# Reading a minibinder's interface with a Fido domain

The target was a bacterial Fido domain-containing protein, and the starting design was a 68-residue minibinder. Every structure and outcome described here was computed, and no binding was measured.

Target sequence: MAGPIYTWAGRYRQVNVSKGSFHFAAAAQIPRLMAEFETGPLRKFTPCQFPSQDEVVRAIAVVHTELMLIHPFRDGNGRVGRLLAILMALQAGLPPLNFGGIAGRKRREYFAAIRAGMDRDYNPMERVFSAVIRRTLQIS

Starting binder: MKKVSYERLKERLQSKEFKKLVADLFGGSSPVKFEVSEDSLKFRSKDSELEIEVDEKLRIKIHLFEKN

Backbone model:
């Protein structure tokens, strides 16, 4: 259905999507949820210029998780989410984040971290981004 | 953590290194174009525009605009 004749870039999806038994936000709710995301967690955690790395990790984890739970586009949500996390890291004085370590079993951990956000438990995603930052600093 | 000024962030966002990173992230051959203006980052296609705005106070906003 999302073949080459569809224009992807920048539009919110008009169809519901799921991953396995997990259902992302209903398409009809996306404009409202994105507005609430922007005025809530995005405004709260940007500028991402907090004194401690723990606070930076928290800020990125909350914003990233909330965006991934909304899943506003038919495709590219991960890329947009990673770009936003990179921008927040740059605001905090970090190098651009390297996501190369999220593969295999770590990819399963990452998706579980997104699902934990449904209960406002961001600790799993904080662990994911702590590891991402650690990898980023090692190769930078 | 070290505070980053708006002007220094803009320099990094306009660098060849950052532009390559964005191109790699979006697949290198993506129809989405990337541009940096004085106060925003824009990702454009022929049919729509997605803007991630970073203002001079370093707040981030996300806008979706539909082109005719």
């Amino acid at each position: 259905m999302a073949g080459p004749i569809y224009t992807w870039a920048g539009r919110y999806r008009q169809v519901n999507v799921s991953k396995g038994s997990f259902h992302f936000a209903a398409a009809a709710q996306i404009p409202r949820l994105m507005a609430e995301f922007e005025t809530g967690p995005l405004r709260k955690f940007t500028p991402c210029q907090f004194p401690s790395q723990d606070e930076v990790v928290r800020a990125i984890a909350v914003v990233h998780t909330e965006l991934m739970l909304i899943h506003p586009f038919r495709d590219g949500n991960g890329r947009v989410g990673r770009l936003l996390a990179i921008l927040m890291a740059l605001q905090a004085g970090l190098p651009p984040l390297n996501f190369g370590g999220i593969a295999g079993r770590k990819r399963r951990e990452y998706f579980a971290a997104i699902r934990a956000g449904m209960d406002r438990d961001y600790n799993p995603m904080e662990r994911v981004f702590s590891a991402v930052i650690r990898r980023t600093l090692q190769i930078s | 953590m070290k505070k980053v000024s708006y002007e220094r962030l803009k320099e990094r966002l306009q660098s060849k290194e950052f532009k390559k990173l964005v191109a790699d992230l979006f697949g290198g051959s993506s129809p989405v174009k990337f541009e940096v203006s004085e106060d925003s980052l824009k990702f454009r296609s022929k049919d729509s525009e997605l803007e991630i705005e970073v203002d001079e106070k370093l707040r981030i906003k996300i806008h979706l605009f539909e082109k005719n």

The binder set two helices and a four-stranded sheet against the target. Its Leu9, Leu13, Phe18, Leu25, Phe26, Leu41, Phe43 and Ile52 covered a helical stretch of the target that includes Leu83, Leu87 and Leu90. Its fourth strand made backbone hydrogen bonds to target Glu38, Thr46 and Gln91, while its Met1 lay against target Pro51.

Each variant was built from the parent, meaning the best design up to that point. Edited positions always belong to the binder.

## 1. Positions 58 and 62

The edits were leucine 58 to glycine and isoleucine 62 to leucine, both in the fourth strand. Leu58 had rested on target Pro47 and hydrogen-bonded through its backbone to Gln91. Ile62 had touched target Leu42, with a backbone bond to Glu38.

The variant ranked level with the parent, which was kept. Gly58 lost Pro47 but retained its backbone bond, which needs no side chain. Leu62 added target Phe37 and lost the Glu38 bond, so gains and losses may have balanced.

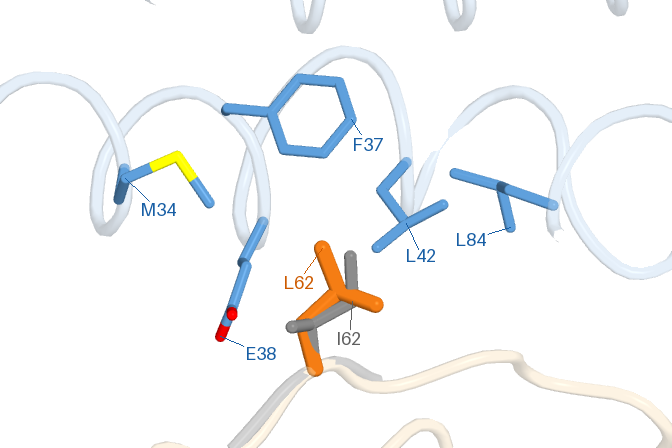
Isoleucine 62 to leucine near target Phe37, Glu38 and Leu42, with the old side chain gray, the new one orange and target residues blue. These views use one predicted model apiece and draw its polar contacts as dashes; some don't hold up in repeat predictions, and the text doesn't count them.

## 2. Positions 2 and 43

This variant changed lysine 2 to arginine and phenylalanine 43 to leucine. Lys2 had grazed target Gln91, Ala92 and Gly93, and Phe43 had leaned on Leu83.

The score did not separate it from the parent, which stayed. Arg2 remained peripheral and Leu43 still reached target Leu83, suggesting that this contact did not require an aromatic ring.

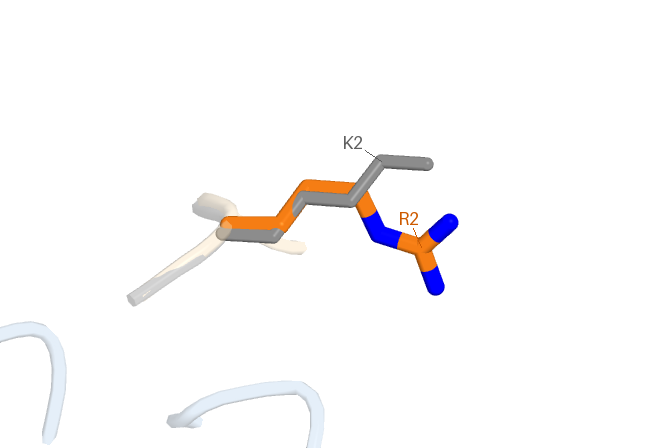
Lysine 2 to arginine, with no target residue near enough to draw.

## 3. Positions 60 and 61

Isoleucine 60 to glutamate was paired with lysine 61 to valine. Ile60 had nestled among target Thr46, Leu84 and Gln91, with a backbone bond to Thr46. Lys61 had lain against target Glu38.

By the model, the variant was far less likely to bind, and it was dropped. No reliable pose emerged. Burying a charge in a largely nonpolar pocket is a plausible cause, although the edit at 61 may have contributed.

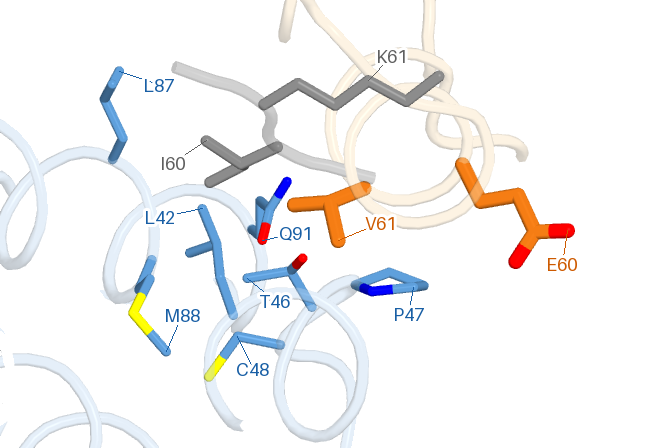
Isoleucine 60 to glutamate and lysine 61 to valine, overlaid on the parent's pose near target Leu42, Thr46, Leu87 and Gln91.

## 4. Positions 2, 58, 62 and 66

Here the edits were lysine 2 to glutamate, leucine 58 to glycine, isoleucine 62 to leucine and glutamate 66 to isoleucine. Leu58 and Ile62 had touched target Pro47 and Leu42 respectively, while Lys2 had skimmed Ala92 and Glu66 had skimmed Arg11.

The ranking was essentially unchanged, and the parent remained. Ile66 settled on target Gly10 and Arg11, but Leu62 made only glancing contacts, perhaps offsetting that gain.

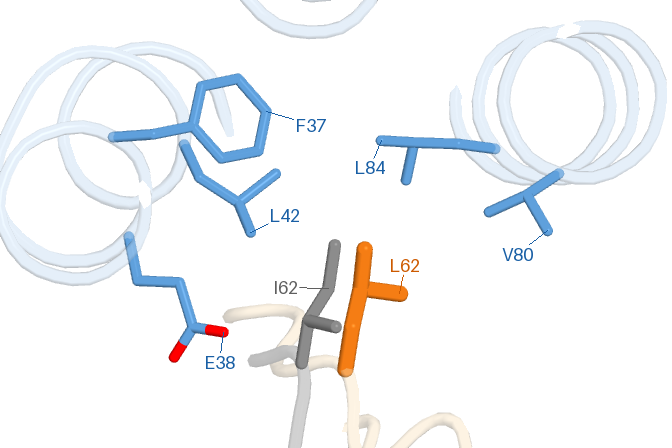
Isoleucine 62 to leucine beside target Phe37, Glu38, Leu42, Val80 and Leu84.

## 5. Position 60

The single edit was isoleucine 60 to asparagine, at the residue held between target Thr46, Leu84 and Gln91.

This variant was inferior by the score and was set aside. Asn60 kept target Leu84 and hydrogen-bonded to Gln91, but lost Thr46, while binder Ile62 lost target Leu42. The new hydrogen bond apparently could not pay for the lost packing and backbone bond.

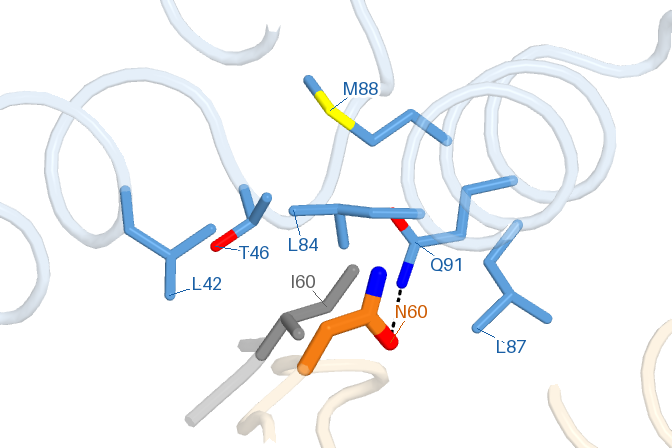
Isoleucine 60 to asparagine among target Leu42, Thr46, Leu84 and Gln91.

## 6. Positions 21 and 26

The second helix received leucine 21 to isoleucine and phenylalanine 26 to leucine. Leu21 had contacted target Pro96, and Phe26 had covered Arg79 and Leu83.

The pair ranked lower and was not kept. Ile21 still met target Pro96, whereas Leu26 gained a backbone bond to Arg79 but no longer reached Leu83. Losing the ring's coverage may have mattered, though neither edit was tried alone.

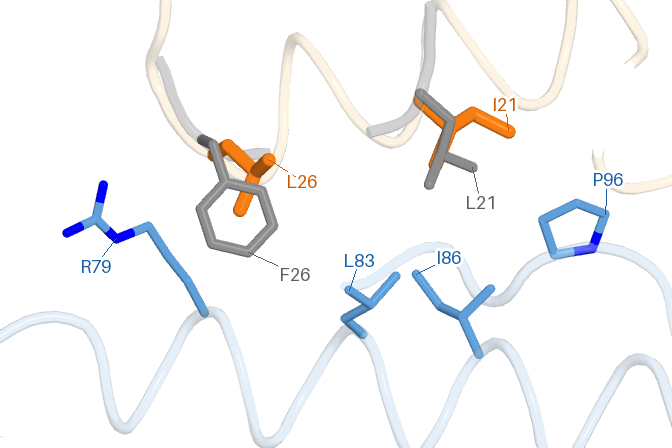
Phenylalanine 26 to leucine and leucine 21 to isoleucine, with target Arg79, Leu83, Ile86 and Pro96.

## 7. Positions 43 and 60

Phenylalanine 43 to serine came with isoleucine 60 to alanine. The old side chains had rested on target Leu83 and on the pocket around Leu84, respectively.

The variant was far inferior by the score and was discarded. Neither small residue held a steady contact, and the binder shifted. Removing two bulky hydrophobic groups probably left too little to seat the sheet.

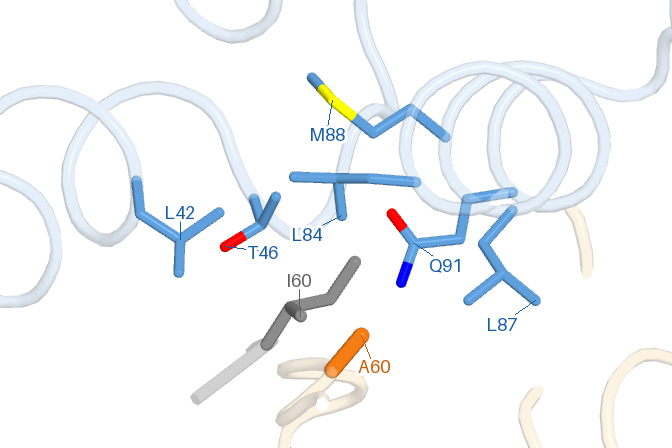
Isoleucine 60 to alanine near target Leu42, Thr46, Leu84 and Gln91.

## 8. Positions 21, 25, 60 and 61

The edits were leucine 21 to serine, leucine 25 to glutamate, isoleucine 60 to tryptophan and lysine 61 to glutamate. Leu21 had touched target Pro96, and Leu25 had touched Arg79, Arg82 and Leu83. Ile60 had occupied the Leu84 pocket, with Lys61 against target Glu38.

The model judged binding much less likely, so the parent stood. In a shifted pose, Glu25 formed a salt bridge with target Arg82, and Trp60 met Tyr6, Leu87 and Gln91. Tryptophan may have been too large for the original pocket, but the other edits could share the blame.

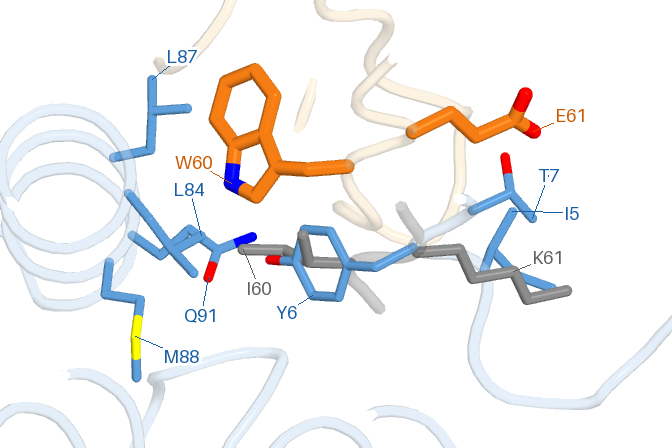
Isoleucine 60 to tryptophan and lysine 61 to glutamate, near target Tyr6, Thr7, Leu87 and Gln91.

## 9. Positions 46 and 47

A binder loop received lysine 46 to leucine and aspartate 47 to glutamate. Neither old residue had touched the target consistently.

The variant ranked higher and became the parent. The new residues also lacked steady contacts, and binder Leu25 lost target Arg79, so the contacts did not explain the gain.

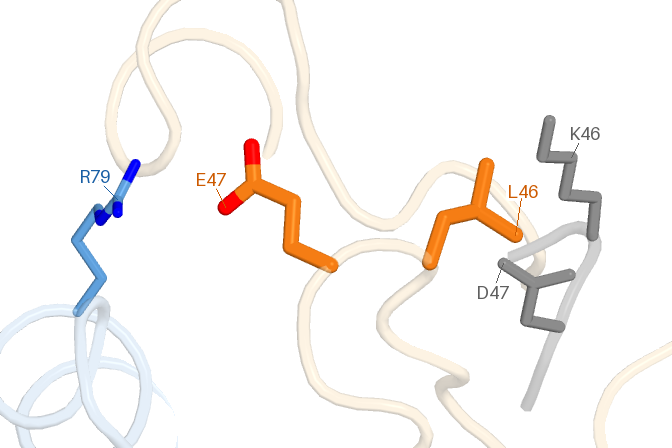
Aspartate 47 to glutamate and lysine 46 to leucine near target Arg79, with the old binder overlaid on the new pose.

## 10. Positions 52 and 62

Isoleucine 52 to aspartate accompanied isoleucine 62 to leucine. In this parent, Ile52 had pressed on target Leu83, and Ile62 on Phe37 and Leu42.

The result ranked far lower and was abandoned. Asp52 made no stable contact and the pose moved, while Leu62 touched target Leu42 and Leu84. Since Leu62 had been tolerated in earlier combinations, the charge facing a hydrophobic surface was the likelier cause.

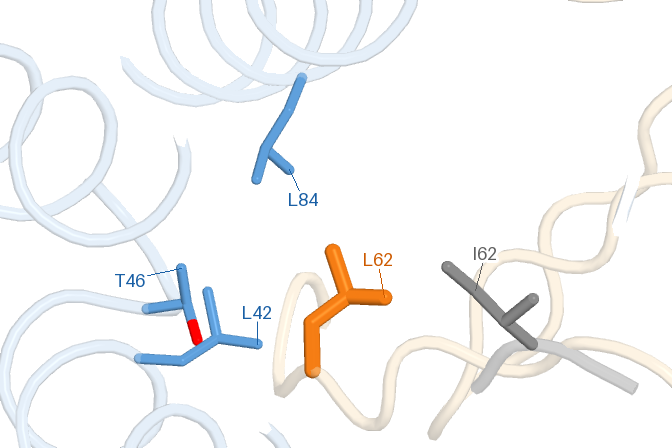
Isoleucine 62 to leucine near target Leu42, Thr46 and Leu84, with the old binder overlaid on the new pose.

## 11. Positions 12 and 25

This variant combined arginine 12 to tyrosine with leucine 25 to phenylalanine. Arg12 had brushed target Leu90 and the loop from Leu94 to Pro96. Leu25 had sat on target Arg82 and Leu83.

Binding was less likely, by the model, and the edits were dropped. Tyr12 lay against target Leu90 and Pro96, while Phe25 kept Leu83 but lost Arg82. The rigid rings may have fitted less well than the flexible side chains they replaced.

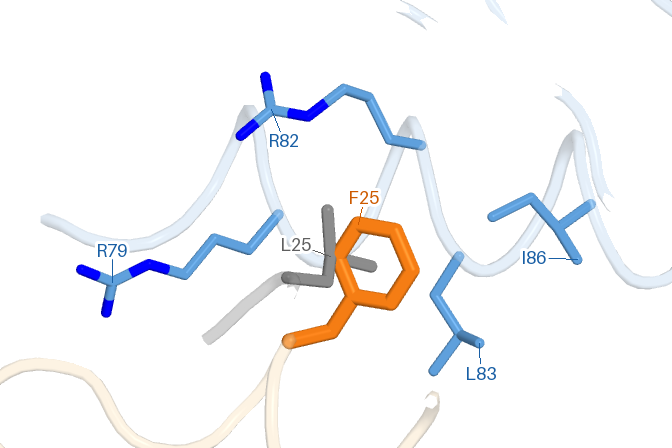
Leucine 25 to phenylalanine beside target Arg79, Arg82, Leu83 and Ile86.

## 12. Position 28

The only edit was glycine 28 to serine, at a loop position with no lasting target contact.

By the score the variant was superior, and it was carried forward. Ser28 made no steady contact either, leaving the gain unexplained at the interface. Serine restricts the backbone more than glycine and might have steadied the loop.

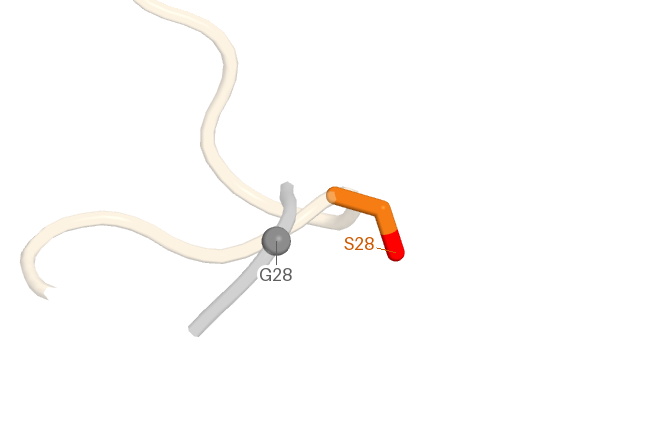
Glycine 28 to serine, with no target residue close enough to show.

## 13. Positions 9 and 64

The edits were leucine 9 to tryptophan and leucine 64 to tryptophan. Leu9 had contacted target Leu90, and Leu64 had contacted Tyr12.

The variant ranked far below the parent and was rejected. Trp9 spread across target Leu87, Leu90 and Gln91, and Trp64 traded Tyr12 for Phe73. Binder Leu13 and Phe43 both lost target Leu87, suggesting that the added bulk disturbed neighboring packing.

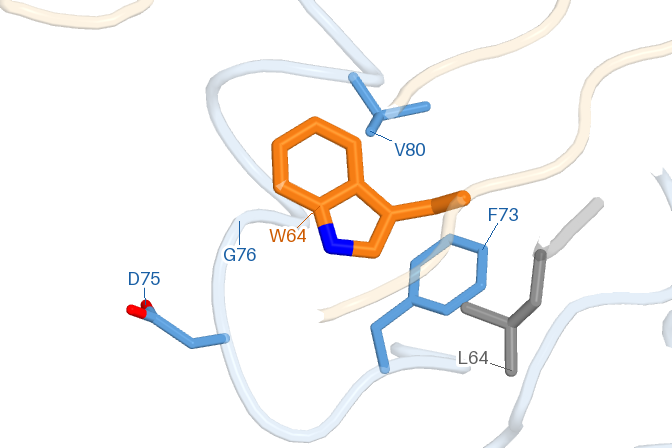
Leucine 64 to tryptophan near target Phe73, Asp75 and Val80, with the old binder overlaid on the new pose.

## 14. Positions 2 and 47

Lysine 2 to glutamine was combined with glutamate 47 to lysine. Lys2 had lightly touched target Gln91 to Gly93, and Glu47 had sat near the like-charged target Asp75.

The model found binding about equally likely, so the parent stayed. Gln2 remained marginal, and Lys47 formed a salt bridge with target Asp75. Such pairs often add little when water can reach them, which may have applied here.

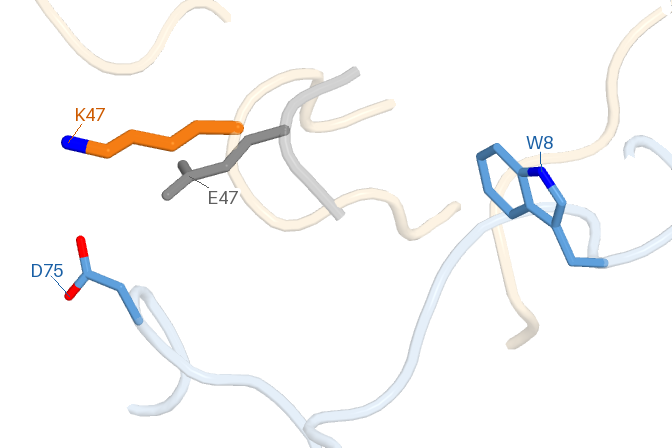
Glutamate 47 to lysine with target Trp8 and Asp75.

## 15. Positions 54 and 57

Here the edits were valine 54 to histidine and lysine 57 to glutamine. Val54 had only grazed target Leu87 and Gln91, and Lys57 had grazed Pro47.

This variant proved far inferior by the score and was not retained. His54 had no steady contact, Gln57 still skimmed target Pro47, and binder Phe43 lost target Leu87. These small changes hardly explained the drop. Valine suits strands and may have supported the binder's own fold.

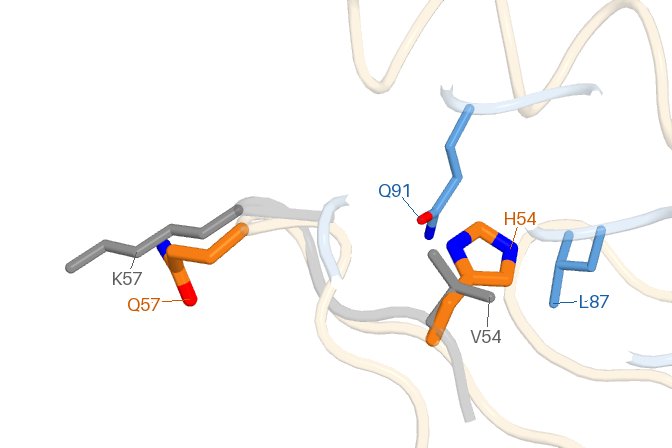
Valine 54 to histidine and lysine 57 to glutamine, near target Leu87 and Gln91.

## 16. Positions 3, 13, 58 and 62

This variant carried lysine 3 to proline, leucine 13 to valine, leucine 58 to glycine and isoleucine 62 to leucine. The old residues had rested on target Gln49, Leu87, Pro47 and Leu42, respectively.

It was more likely to bind, by the model, and became the parent. Pro3 kept target Gln49, Val13 loosened its contact with Leu87, and Gly58 retained its backbone bond to Gln91. Leu62 touched target Phe37 and Leu42 and bonded through its backbone to Glu38. Binder Val4 gained a backbone-to-backbone bond with target Gln91, and binder Glu47 a salt bridge with target Arg79. The added bonds may have helped, but no single edit could be credited.

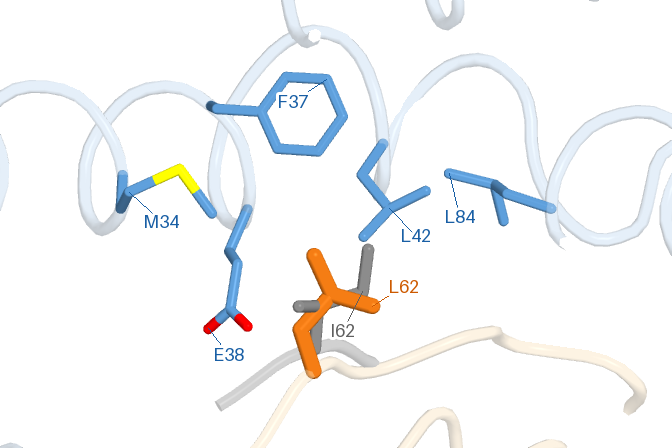
Isoleucine 62 to leucine among target Met34, Phe37, Glu38 and Leu42.

## 17. Positions 48 and 49

The edits, at the entry to the third strand, were serine 48 to asparagine and glutamate 49 to glycine. Ser48 had touched target Phe73, and Glu49 had brushed Arg11.

The pair ranked higher and was carried forward. Asn48 kept target Phe73, Gly49 grazed Gly10, and binder Leu64 gained contact with target Gly10. Asparagine and glycine both suit tight turns, so the loop may have settled more comfortably.

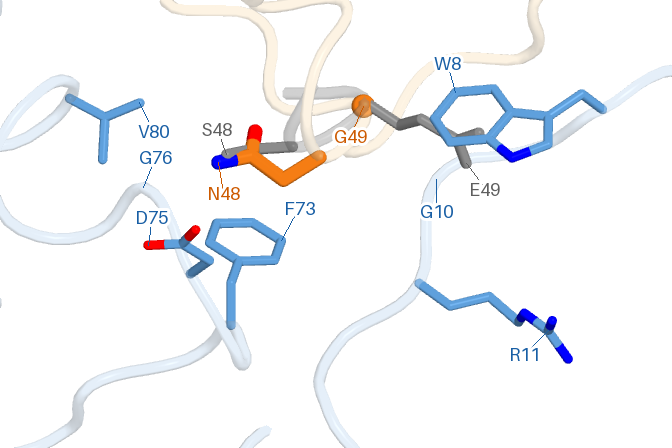
Serine 48 to asparagine and glutamate 49 to glycine, near target Gly10, Arg11 and Phe73.

## 18. Positions 3 and 68

Proline 3 to lysine was joined by asparagine 68 to aspartate. Pro3 had lain on target Gln49, while Asn68 had no regular contact.

The score was about the same, and the parent was retained. Lys3 also touched target Gln49, and Asp68 stayed free. Binder Val4 lost its backbone bond to target Gln91 while Met1 and Ile60 regained contacts, so neither proline nor that bond appeared essential.

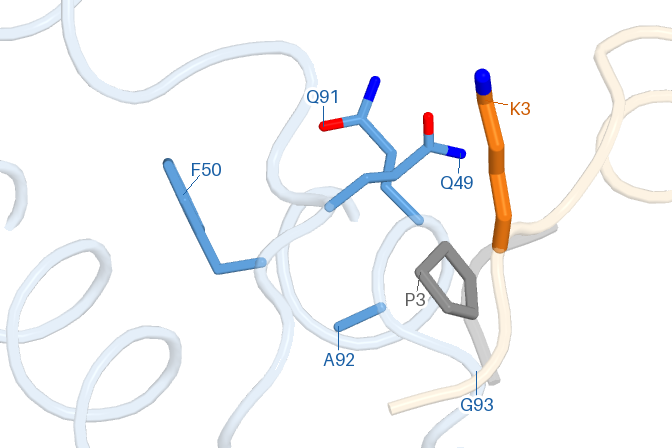
Proline 3 to lysine beside target Gln49, Phe50 and Gln91.

## 19. Positions 31 and 48

The edits were proline 31 to alanine and asparagine 48 to valine. Pro31 had made no steady contact, and Asn48 had leaned on target Phe73.

The variant ranked alongside the parent and did not replace it. Ala31 remained free. Val48 touched target Phe73 and Val80 and formed a backbone bond with Gly10, but binder Phe26 lost target Val80 and Ile60 lost target Leu42. Contacts seemed redistributed to little net effect, and asparagine was apparently not required.

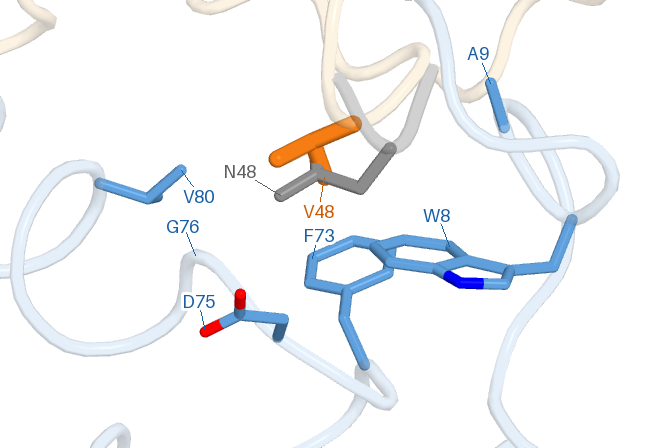
Asparagine 48 to valine near target Trp8, Phe73 and Val80.

## The resulting design

The best design was variant 17, which also inherited the edits of variants 9, 12 and 16. It ranked far higher than the start, with a confidently predicted interface.

Final binder: MKPVSYERLKERVQSKEFKKLVADLFGSSSPVKFEVSEDSLKFRSLENGLEIEVDEKGRIKLHLFEKN

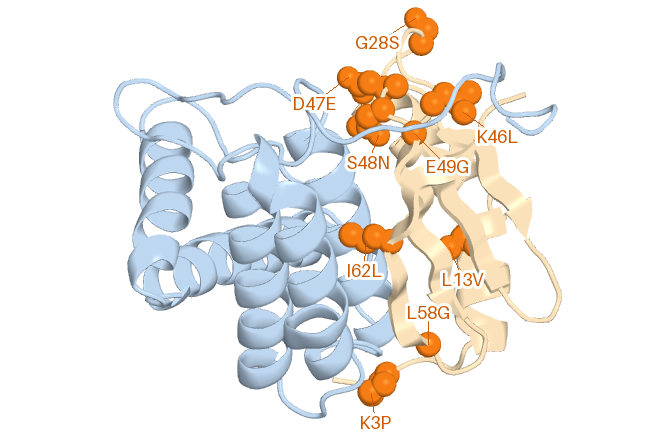
The final complex, with the target pale blue, the binder pale orange and side chains that differ from the start as orange spheres.

## What this target wants

The predictions favored a well-fitted hydrophobic face. The clearest case was binder position 60, with isoleucine against target Leu42, Thr46 and Leu84. Asparagine there ranked lower, as did every combination containing glutamate, alanine or tryptophan at that position.

Binder Leu25, Phe26, Phe43 and Ile52 covered the target helix around Leu83 and Leu87, with leucine tolerated at 43. Binder Leu9 and Phe18 covered target Leu90, Leu50 and Leu64 met target Phe73, and Leu62 met target Phe37 and Leu42. Backbone bonds from positions 4, 58, 60 and 62 supplied polar anchoring, and position 58 needed no side chain.

Around this face, the predictions favored the loop pairs Leu46 with Glu47 and Asn48 with Gly49, along with Ser28, for reasons the contacts left largely open. Position 2 tolerated either charge. The model disfavored variants that put charges into the hydrophobic face, stripped its side chains, enlarged its leucines to aromatic rings, or replaced Val54 and Lys57 together. An extra salt bridge or hydrogen bond did not by itself ensure better predicted binding.